Interviewer: The target is a carboxymuconolactone decarboxylase family protein from Pseudomonadota: MDYAKISKDTIGHLYAGYRSLHDPPLAAELKALIKLSVSQINGCDYCCNLHRNEALKLEVSKDKIESLPEFTISSLFSDAEKEALKWAESLTNLDGNKKVQRTELSKHFSEREIVDITICISLMHTFNRLAISMRDE

The starting minibinder is: GREAKIAALEAELERLDAQIDATADAMTQRDQQMYAEMQAIQNSREIKSEEEKQARMNVAQDAYEAFMDKAEGRYGELWKQYFRVEQELINQ

Structure prediction before any mutation:
Amino acid sequence: MDYAKISKDTIGHLYAGYRSLHDPPLAAELKALIKLSVSQINGCDYCCNLHRNEALKLEVSKDKIESLPEFTISSLFSDAEKEALKWAESLTNLDGNKKVQRTELSKHFSEREIVDITICISLMHTFNRLAISMRDE
Amino acid sequence: GREAKIAALEAELERLDAQIDATADAMTQRDQQMYAEMQAIQNSREIKSEEEKQARMNVAQDAYEAFMDKAEGRYGELWKQYFRVEQELINQ
């Protein structure tokens, strides 16, 4: 199903919103790790390949990329990265205590960054779901 | 007159809609091309090392990202113009 053509105005607005996240304040490496993590959870192989290569081009080490599924026990991720990745998992799995996590995020990120992290997660879910459910092989 | 102005604004909306559609089509086509390029690199029997496969992948993704950044920017500008013209039409 050619969903981008069928719903071109809506899809186009999502692309425009997604492009807005290319600008600061969020670090490009963090955005790549979030997008890869969400894509791994959703099982979107195309998305995983794309964001793995994005992280490599930003010089995130192969060891760090390979450790991403076990980020909580890895010394390769900063506390800030761990909190953002835990946030992505909690929003994906609909678990965790959002108020407590918001407090932990605030130790590392501004309100603008927390909103942008949340939007990045949400848009990646949207694109993953469209690709998985509607793309012909 | 008023009717001539309405017709001109409607013609401009049609022109912008066509450009928006063409830009959306280009983004869709480029995304499909990127998928095919990744598959071809991954499945190639002529590329013998993982190092070379990664180098080819980086070139393909650089081109893809550059194209999409430009297309997304143009798409946003076209919609901005569309809404401005649409608002003027409503004000008639």
């Amino acid at each position: 199903m050619d969903y981008a053509k069928i719903s071109k105005d809506t899809i186009g607005h999502l692309y425009a919103g997604y492009r807005s996240l290319h600008d600061p304040p969020l670090a490009a490496e963090l955005k790549a790790l979030i997008k890869l993590s969400v894509s791994q959870i959703n099982g979107c192989d195309y998305c995983c390949n794309l964001h793995r290569n994005e992280a490599l081009k930003l010089e995130v080490s192969k060891d760090k990329i390979e450790s991403l599924p076990e980020f909580t026990i890895s010394s390769l991720f900063s506390d800030a990265e761990k909190e953002a990745l835990k946030w992505a998992e909690s929003l994906t799995n609909l678990d965790g205590n959002k108020k407590v996590q918001r407090t932990e995020l605030s130790k590392h990120f501004s309100e603008r960054e927390i909103v942008d992290i949340t939007i990045c997660i949400s848009l990646m879910h949207t694109f993953n779901r469209l690709a998985i459910s509607m793309r012909d092989e | 007159g008023r009717e001539a102005k309405i017709a001109a604004l409607e013609a401009e909306l049609e022109r912008l809609d066509a450009q928006i559609d063409a830009t959306a089509d280009a983004m869709t086509q480029r995304d499909q091309q990127m998928y095919a390029e990744m598959q071809a690199i991954q499945n190639s029997r002529e590329i013998k090392s993982e190092e070379e496969k990664q180098a080819r992948m980086n070139v393909a993704q650089d081109a893809y990202e550059a194209f999409m950044d430009k297309a997304e920017g143009r798409y946003g500008e076209l919609w901005k113009q569309y809404f401005r013209v649409e608002q003027e039409l409503i004000n008639q």

Where is the site?

Designer: Mainly on target helices, spanning Tyr3 to Arg19 and Tyr46 to Lys57, plus loop residues Asp2 and Arg135. All structures and binding effects here are predictions, not experimental findings.

Interviewer: Substitutions name binder residues, and each round is compared with the reference, the best design so far. Up, down or flat: how does p.Asp17Arg/p.Met34Asp/p.Tyr64Leu/p.Phe83Tyr affect binding?

Designer: The start has no reliable docked structure, so its contacts are unknown. Predicted binding goes down. The variant is equally unsettled, leaving no structural explanation.

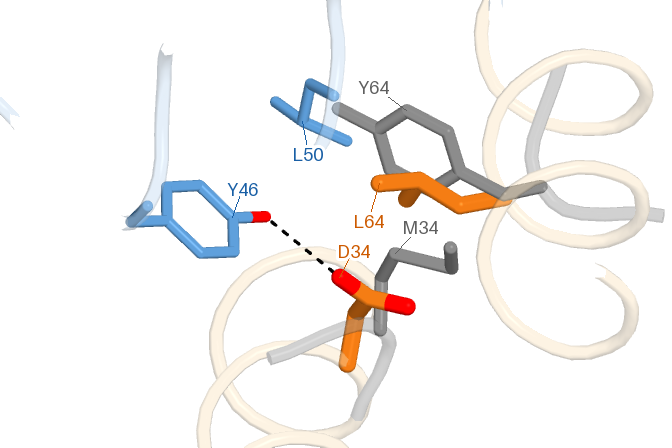
Binder p.Met34Asp/p.Tyr64Leu, with old side chains gray, new ones orange, and target Tyr46 and Leu50 blue. Each close-up shows one of several predicted models, with close polar atoms joined by dashes; the text counts only contacts that most of the models share.

Interviewer: Would p.Asp25Glu/p.Gln61Asn/p.Glu72Asp, also without known starting contacts, bind better or worse?

Designer: Worse, by prediction. These substitutions only adjust side-chain length, and the binder still finds no definite placement.

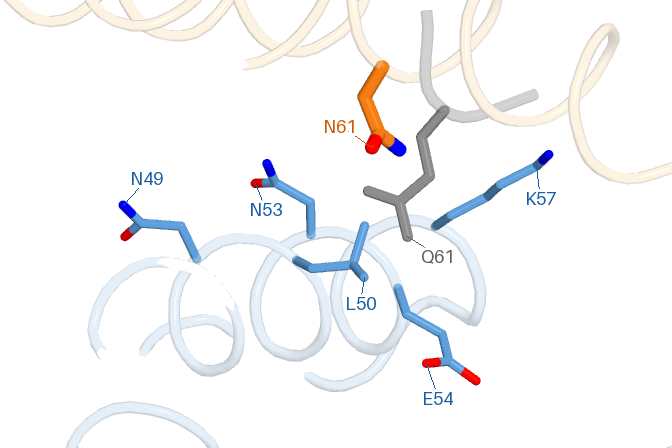
Binder p.Gln61Asn with target Leu50 and Asn53.

Interviewer: Would p.Asn58Ile/p.Asp69Leu, both on helix 2, leave binding unaffected?

Designer: No, predicted binding rises, making this the reference. A defined complex appears, with binder Ile58 against target Asn53, Leu56 and Lys57, and binder Leu69 against target Arg19 and His22. Added nonpolar surface probably helps, though either substitution could be responsible.

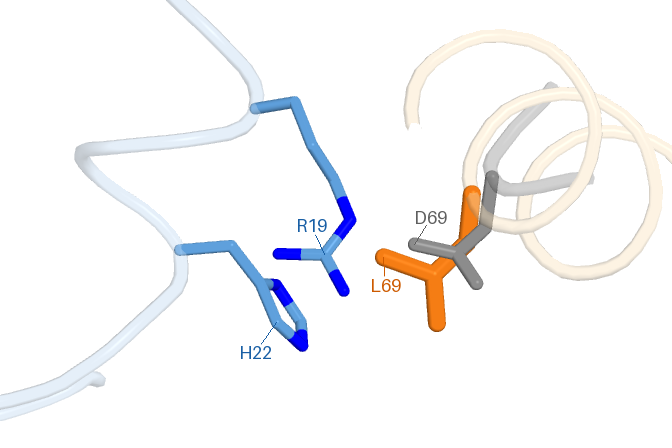
Binder p.Asp69Leu with target Arg19 and His22.

Interviewer: Up, down or flat for p.Tyr35Asp/p.Met38Phe/p.Leu69Asp/p.Phe83Tyr?

Designer: On helix 1, Tyr35 touches target Tyr46, Arg135 and Glu137, and Met38 touches target Tyr46 and Asn49. Binder Leu69 sits as described, and Phe83 lacks a steady partner. Predicted binding goes up, and all four carry forward.

Binder Asp35 keeps target Tyr46, Phe38 adds target Leu50, the restored Asp69 forms a salt bridge with target Arg19, and Tyr83 meets target His13. Aromatic packing and charge pairing may both contribute.

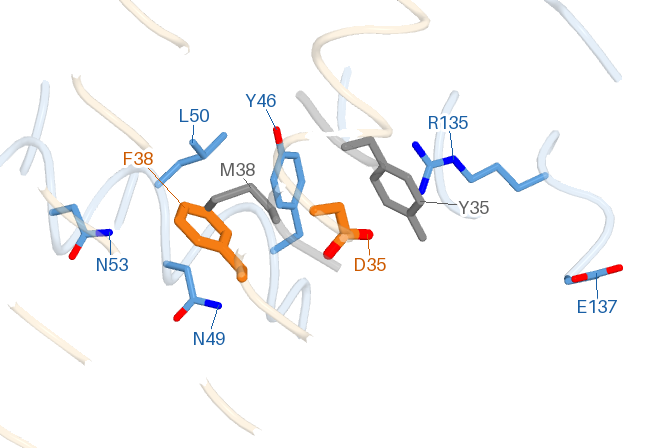
Binder p.Met38Phe/p.Tyr35Asp with target Tyr46, Asn49, Leu50 and Arg135.

Interviewer: I'm considering ordering p.Asp31Phe/p.Met34Leu/p.Met57Ile/p.Asp69Ala. Better or worse?

Designer: Binder Asp31 hydrogen-bonds to target Tyr46, which Met34 also touches; Met57 meets target Asn49, and Asp69 pairs with target Arg19. The prediction is far worse, with no dependable complex. Removing both acidic contacts may be the cost.

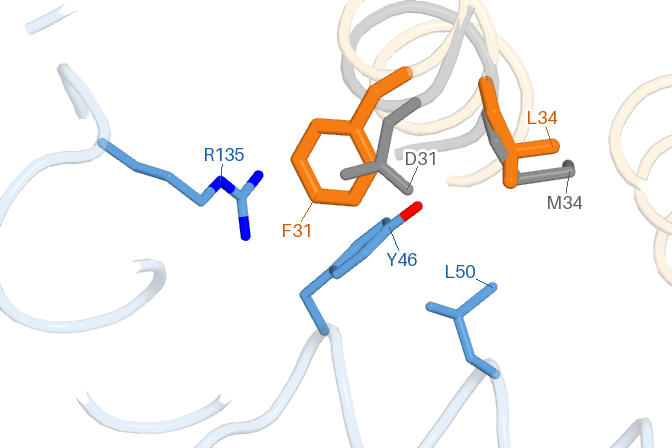
Binder p.Asp31Phe/p.Met34Leu with target Tyr46, Leu50 and Arg135.

Interviewer: Is binding unaffected by p.Ala24Val/p.Trp79Arg?

Designer: Binder Ala24 has no steady contact, while Trp79 lies against target Asp9. Predicted binding rises, and this becomes the reference. Val24 reaches target Ile11, and Arg79 bridges to target Asp9 while touching His13. Both look like chemical matches, nonpolar with nonpolar and base with acid, but neither is isolated.

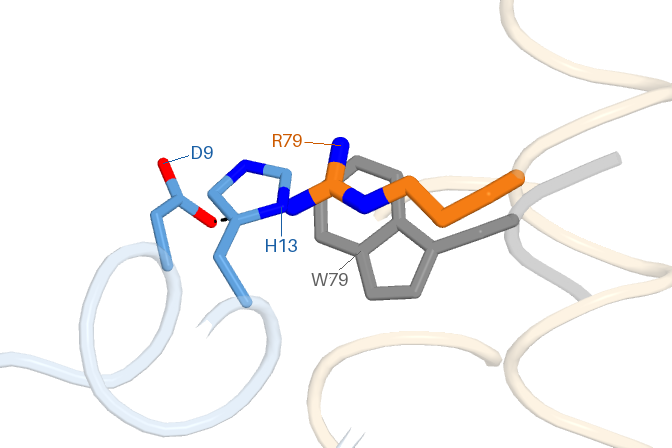
Binder p.Trp79Arg with target Asp9 and His13.

Interviewer: Which way does p.Gln32Lys/p.Glu72Gln move binding?

Designer: Binder Gln32 grazes target Arg135, and Glu72 forms a salt bridge with target Arg19. The prediction is flat, so the reference stays. Lys32 only brushes the target, and Gln72 still rests against target Arg19, suggesting that bridge is dispensable.

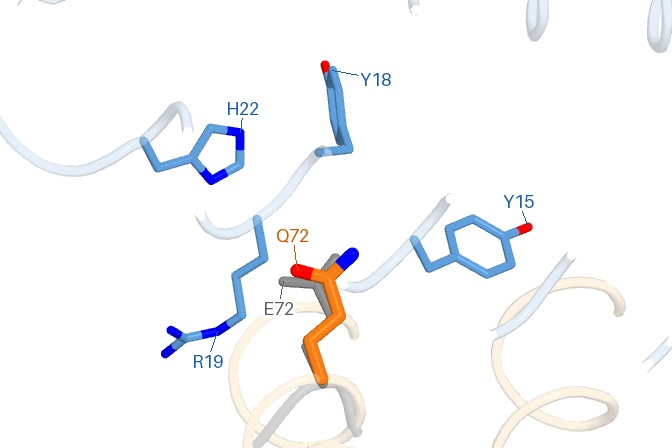
Binder p.Glu72Gln with target Tyr15 and Arg19.

Interviewer: Better or worse with p.Phe38Tyr/p.Asp62Ser/p.Tyr64Thr/p.Glu72Leu?

Designer: Binder Phe38 and Tyr64 share target Leu50, while Asp62 and Glu72 pair with target Lys57 and Arg19, respectively. Predicted binding is far worse, and the placement becomes uncertain. Disturbing aromatic packing and salt bridges together may be too much.

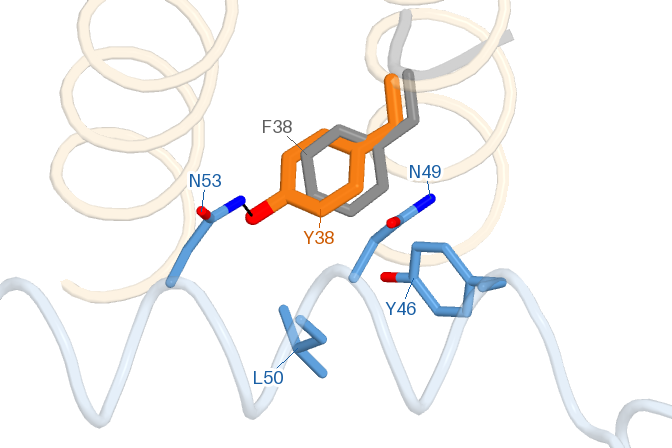
Binder p.Phe38Tyr with target Tyr46, Asn49 and Leu50.

Interviewer: Would p.Met27Leu/p.Asp31Trp leave binding unchanged?

Designer: Binder Met27 touches target Tyr15, and Asp31 hydrogen-bonds to target Tyr15 and Tyr46. Modelled binding drops sharply. Leu27 keeps its partner, while Trp31 contacts target Tyr46 and Ala131 but loses the Tyr15 bond. Binder Gln42 also loses its bond to target Asn49. A bulky ring may disrupt this polar network.

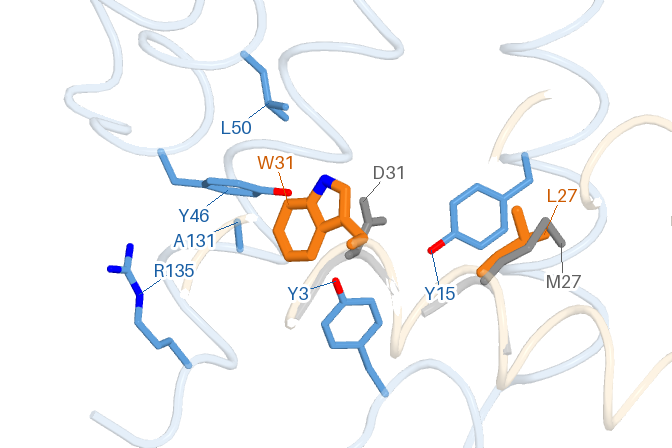
Binder p.Asp31Trp/p.Met27Leu with target Tyr15, Tyr46 and Ala131.

Interviewer: Up, down or flat for p.Val24Trp/p.Phe38Met/p.Glu72Asp?

Designer: The old residues touch, in order, target Ile11, the Tyr46 patch and Arg19. Far down, by prediction, with no trustworthy docking. Tryptophan may crowd position 24, while methionine gives up the ring at 38.

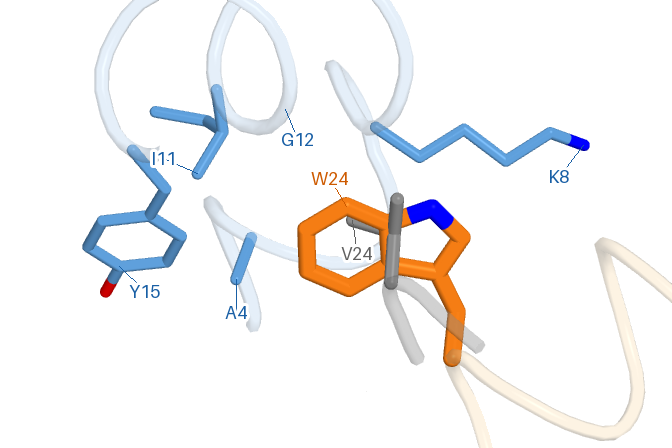
Binder p.Val24Trp with target Lys8, Ile11 and Gly12.

Interviewer: Does p.Met34Leu/p.Tyr64Phe/p.Glu72Gln bind better or worse?

Designer: These positions touch target Tyr46, Leu50 and Arg19, respectively. Predicted binding is about the same, so nothing carries forward. Leu34 keeps its contact, Phe64 makes only glancing ones, and Gln72 adds a hydrogen bond to the backbone of target Tyr15. These conservative changes seem tolerated together.

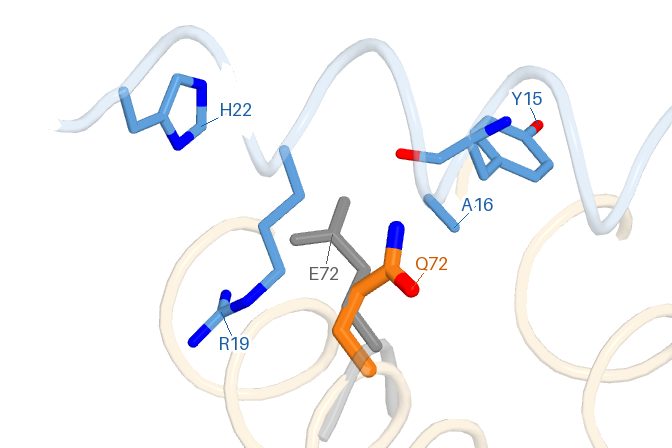
Binder p.Glu72Gln with target Tyr15, Ala16 and Arg19.

Interviewer: Is it true that p.Asp25Gly/p.Phe38Trp leaves binding unaffected?

Designer: Binder Asp25 touches target Lys5 near the like-charged Asp2; Phe38 covers target Tyr46, Asn49 and Leu50. No, predicted binding falls steeply. Gly25 has no steady partner, and Trp38 hydrogen-bonds to target Asn49 but abandons Tyr46 and Leu50. That bond probably cannot repay the lost packing, and glycine may also loosen the helix.

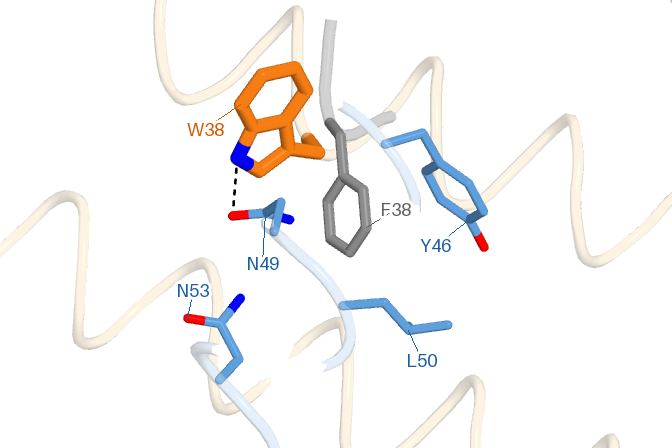
Binder p.Phe38Trp with target Tyr46, Asn49 and Leu50.

Interviewer: Which direction for p.Asp25Gln/p.Glu51Tyr/p.Glu72Gln/p.Tyr75Asp?

Designer: Binder Asp25 and Glu72 sit as before, Glu51 skims target Lys62, and Tyr75 covers target Gly12 and Ala16 while bonding to the His13 backbone. Predicted binding goes far down, without a credible complex. Replacing a ring over those small residues with a charge is one plausible cause.

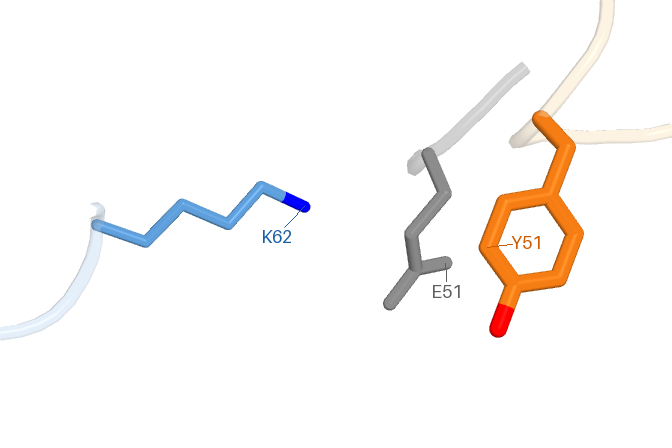
Binder p.Glu51Tyr, overlaid on the earlier design's pose, with target Lys62.

Interviewer: If I order p.Ala36Arg/p.Glu72Gln, should I expect better or worse?

Designer: Binder Ala36 lacks a steady partner, and Glu72 pairs with target Arg19. Neither: predicted binding is about level, and the reference stands. Arg36 finds no partner either and Gln72 retains its packing, which probably explains the tie.

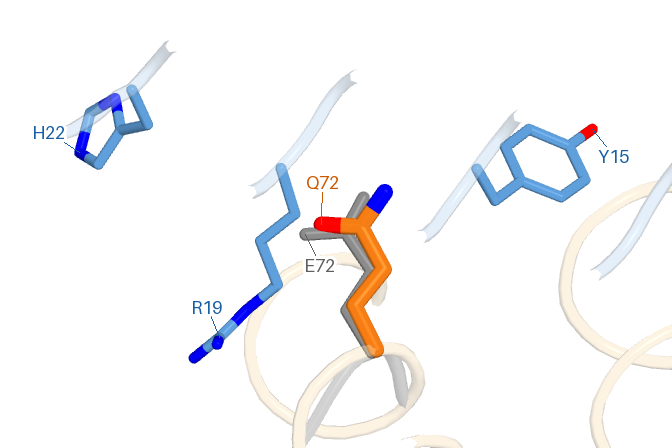
Binder p.Glu72Gln with target Tyr15, Arg19 and His22.

Interviewer: Would binding be unchanged by p.Asp31Lys/p.Gln54Lys/p.Asp62Asn?

Designer: Binder Asp31 bonds to target Tyr15 and Tyr46, Gln54 to target Asn53, and Asp62 pairs with target Lys57. No, predicted binding drops greatly, and no clear placement remains. Added positive charge probably suits a surface bearing Lys57 and Arg135 poorly.

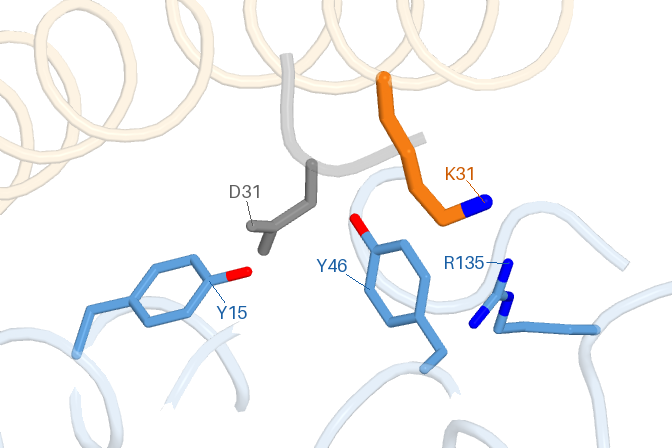
Binder p.Asp31Lys with target Tyr15, Tyr46 and Arg135.

Interviewer: Up, down or flat for p.Gln61Leu/p.Glu72Asp?

Designer: Binder Gln61 hydrogen-bonds to target Asn53 and the Leu50 backbone; Glu72 bridges to target Arg19. Down, in the prediction. Leu61 lies against target Asn53, Glu54 and Lys57 without those bonds, and Asp72 touches target Arg19 without the bridge. Packing apparently cannot replace the polar contacts.

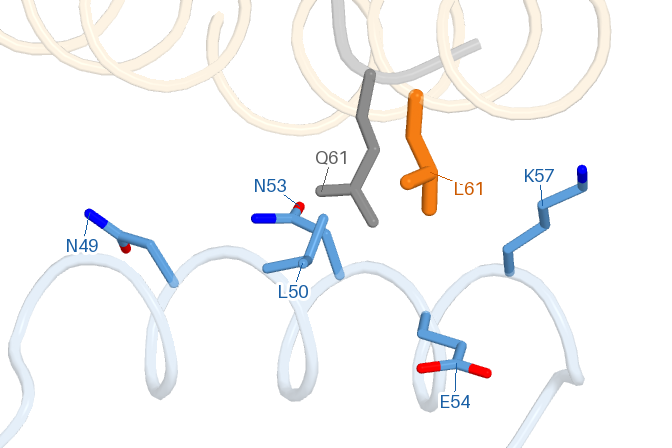
Binder p.Gln61Leu with target Leu50, Asn53, Glu54 and Lys57.

Interviewer: Is p.Val24Leu/p.Gln61Arg better or worse?

Designer: Binder Val24 meets target Ile11, and Gln61 makes the bonds just described. Far worse, by prediction, with docking unresolved. Both replacements are larger and may not fit.

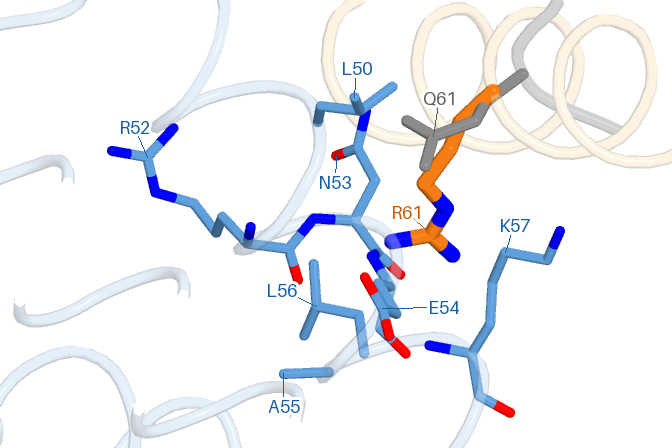
Binder p.Gln61Arg, overlaid on the earlier design's pose, with target Leu50, Asn53 and Lys57.

Interviewer: Does p.Val24Arg/p.Met27Trp/p.Arg79Tyr leave binding as it is?

Designer: The old residues engage target Ile11, Tyr15, and Asp9 with His13, respectively. No, computed binding drops heavily. Arg24 trades target Ile11 for Ala4, Trp27 stays on target Tyr15, and Tyr79 keeps its partners without the salt bridge. Undoing both matches from round 6 probably contributes.

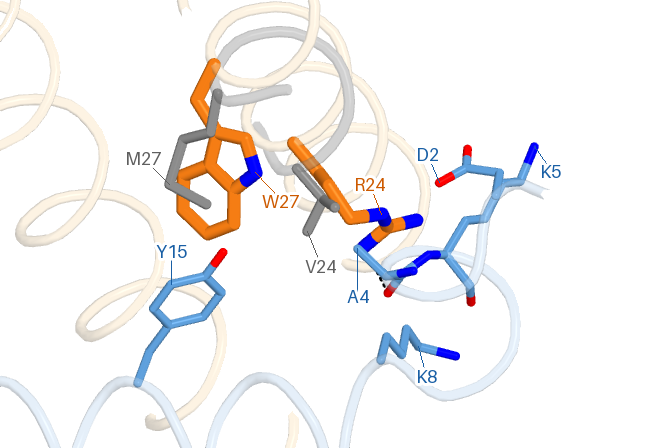
Binder p.Val24Arg/p.Met27Trp with target Ala4 and Tyr15, the old binder overlaid on the new pose.

Interviewer: Up, down or flat for p.Thr28Gly/p.Glu72Gln/p.Tyr83Asn?

Designer: Binder Thr28 touches target Ala4 and Tyr15, Glu72 pairs with target Arg19, and Tyr83 now lacks a steady contact. Predicted binding goes up, and all three carry forward.

Gly28 only grazes those partners, Gln72 bonds to the backbone of target Tyr15, and Asn83 stays unengaged. Binder Gln32 gains a hydrogen bond to target Asp2. Since p.Glu72Gln also appears in flat rounds, extra room at 28 may matter, but the contacts don't settle it.

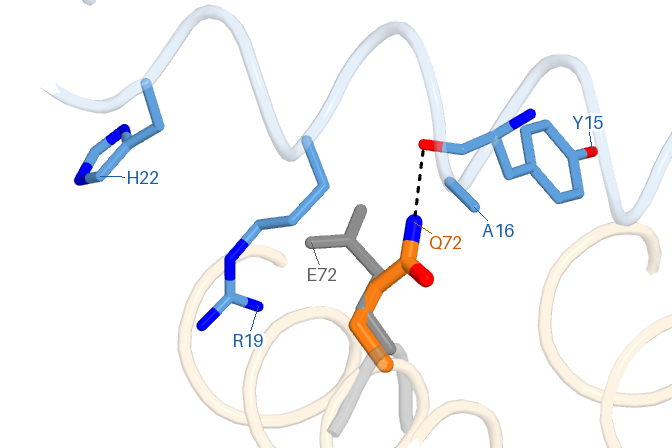
Binder p.Glu72Gln with target Tyr15, Ala16 and Arg19.

Interviewer: Which design is best overall?

Designer: That one, with a confidently modelled interface and predicted binding far better than the start: GREAKIAALEAELERLDAQIDATVDAMGQRDQQMDAEFQAIQNSREIKSEEEKQARMIVAQDAYEAFMDKAQGRYGELRKQYNRVEQELINQ

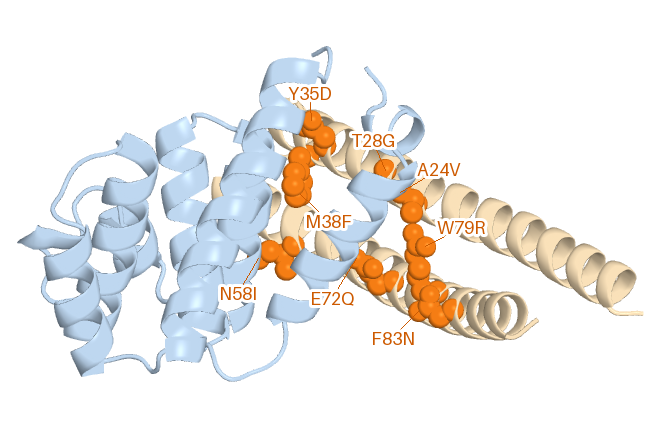
The final complex, target pale blue and binder pale orange, with side chains that differ from the start as orange spheres.

Interviewer: What does this target want from a binder?

Designer: The predictions favor fitted packing surrounded by polar partners, although grouped substitutions leave individual credit uncertain. On binder helix 1, that means a compact valine at 24 against target Ile11, phenylalanine at 38 across target Tyr46 and Leu50, and aspartates at 31 and 35 beside target Tyr46 and Arg135.

On helix 2, they favor isoleucine at 58 against target Leu56, glutamine at 61 for hydrogen bonds to target Leu50 and Asn53, and tyrosine at 75 over target Gly12 and Ala16. Acids at 62 and 65 pair with target Lys57, and one at 69 with target Arg19, while 72 accepts neutral glutamine. Binder Arg79 is retained, though its salt bridge is absent from the final interface.

They disfavor combinations that put bulky residues at 24 or 31, replace binder Phe38, Gln61 or Tyr75, or strip the acids at 31 and 62.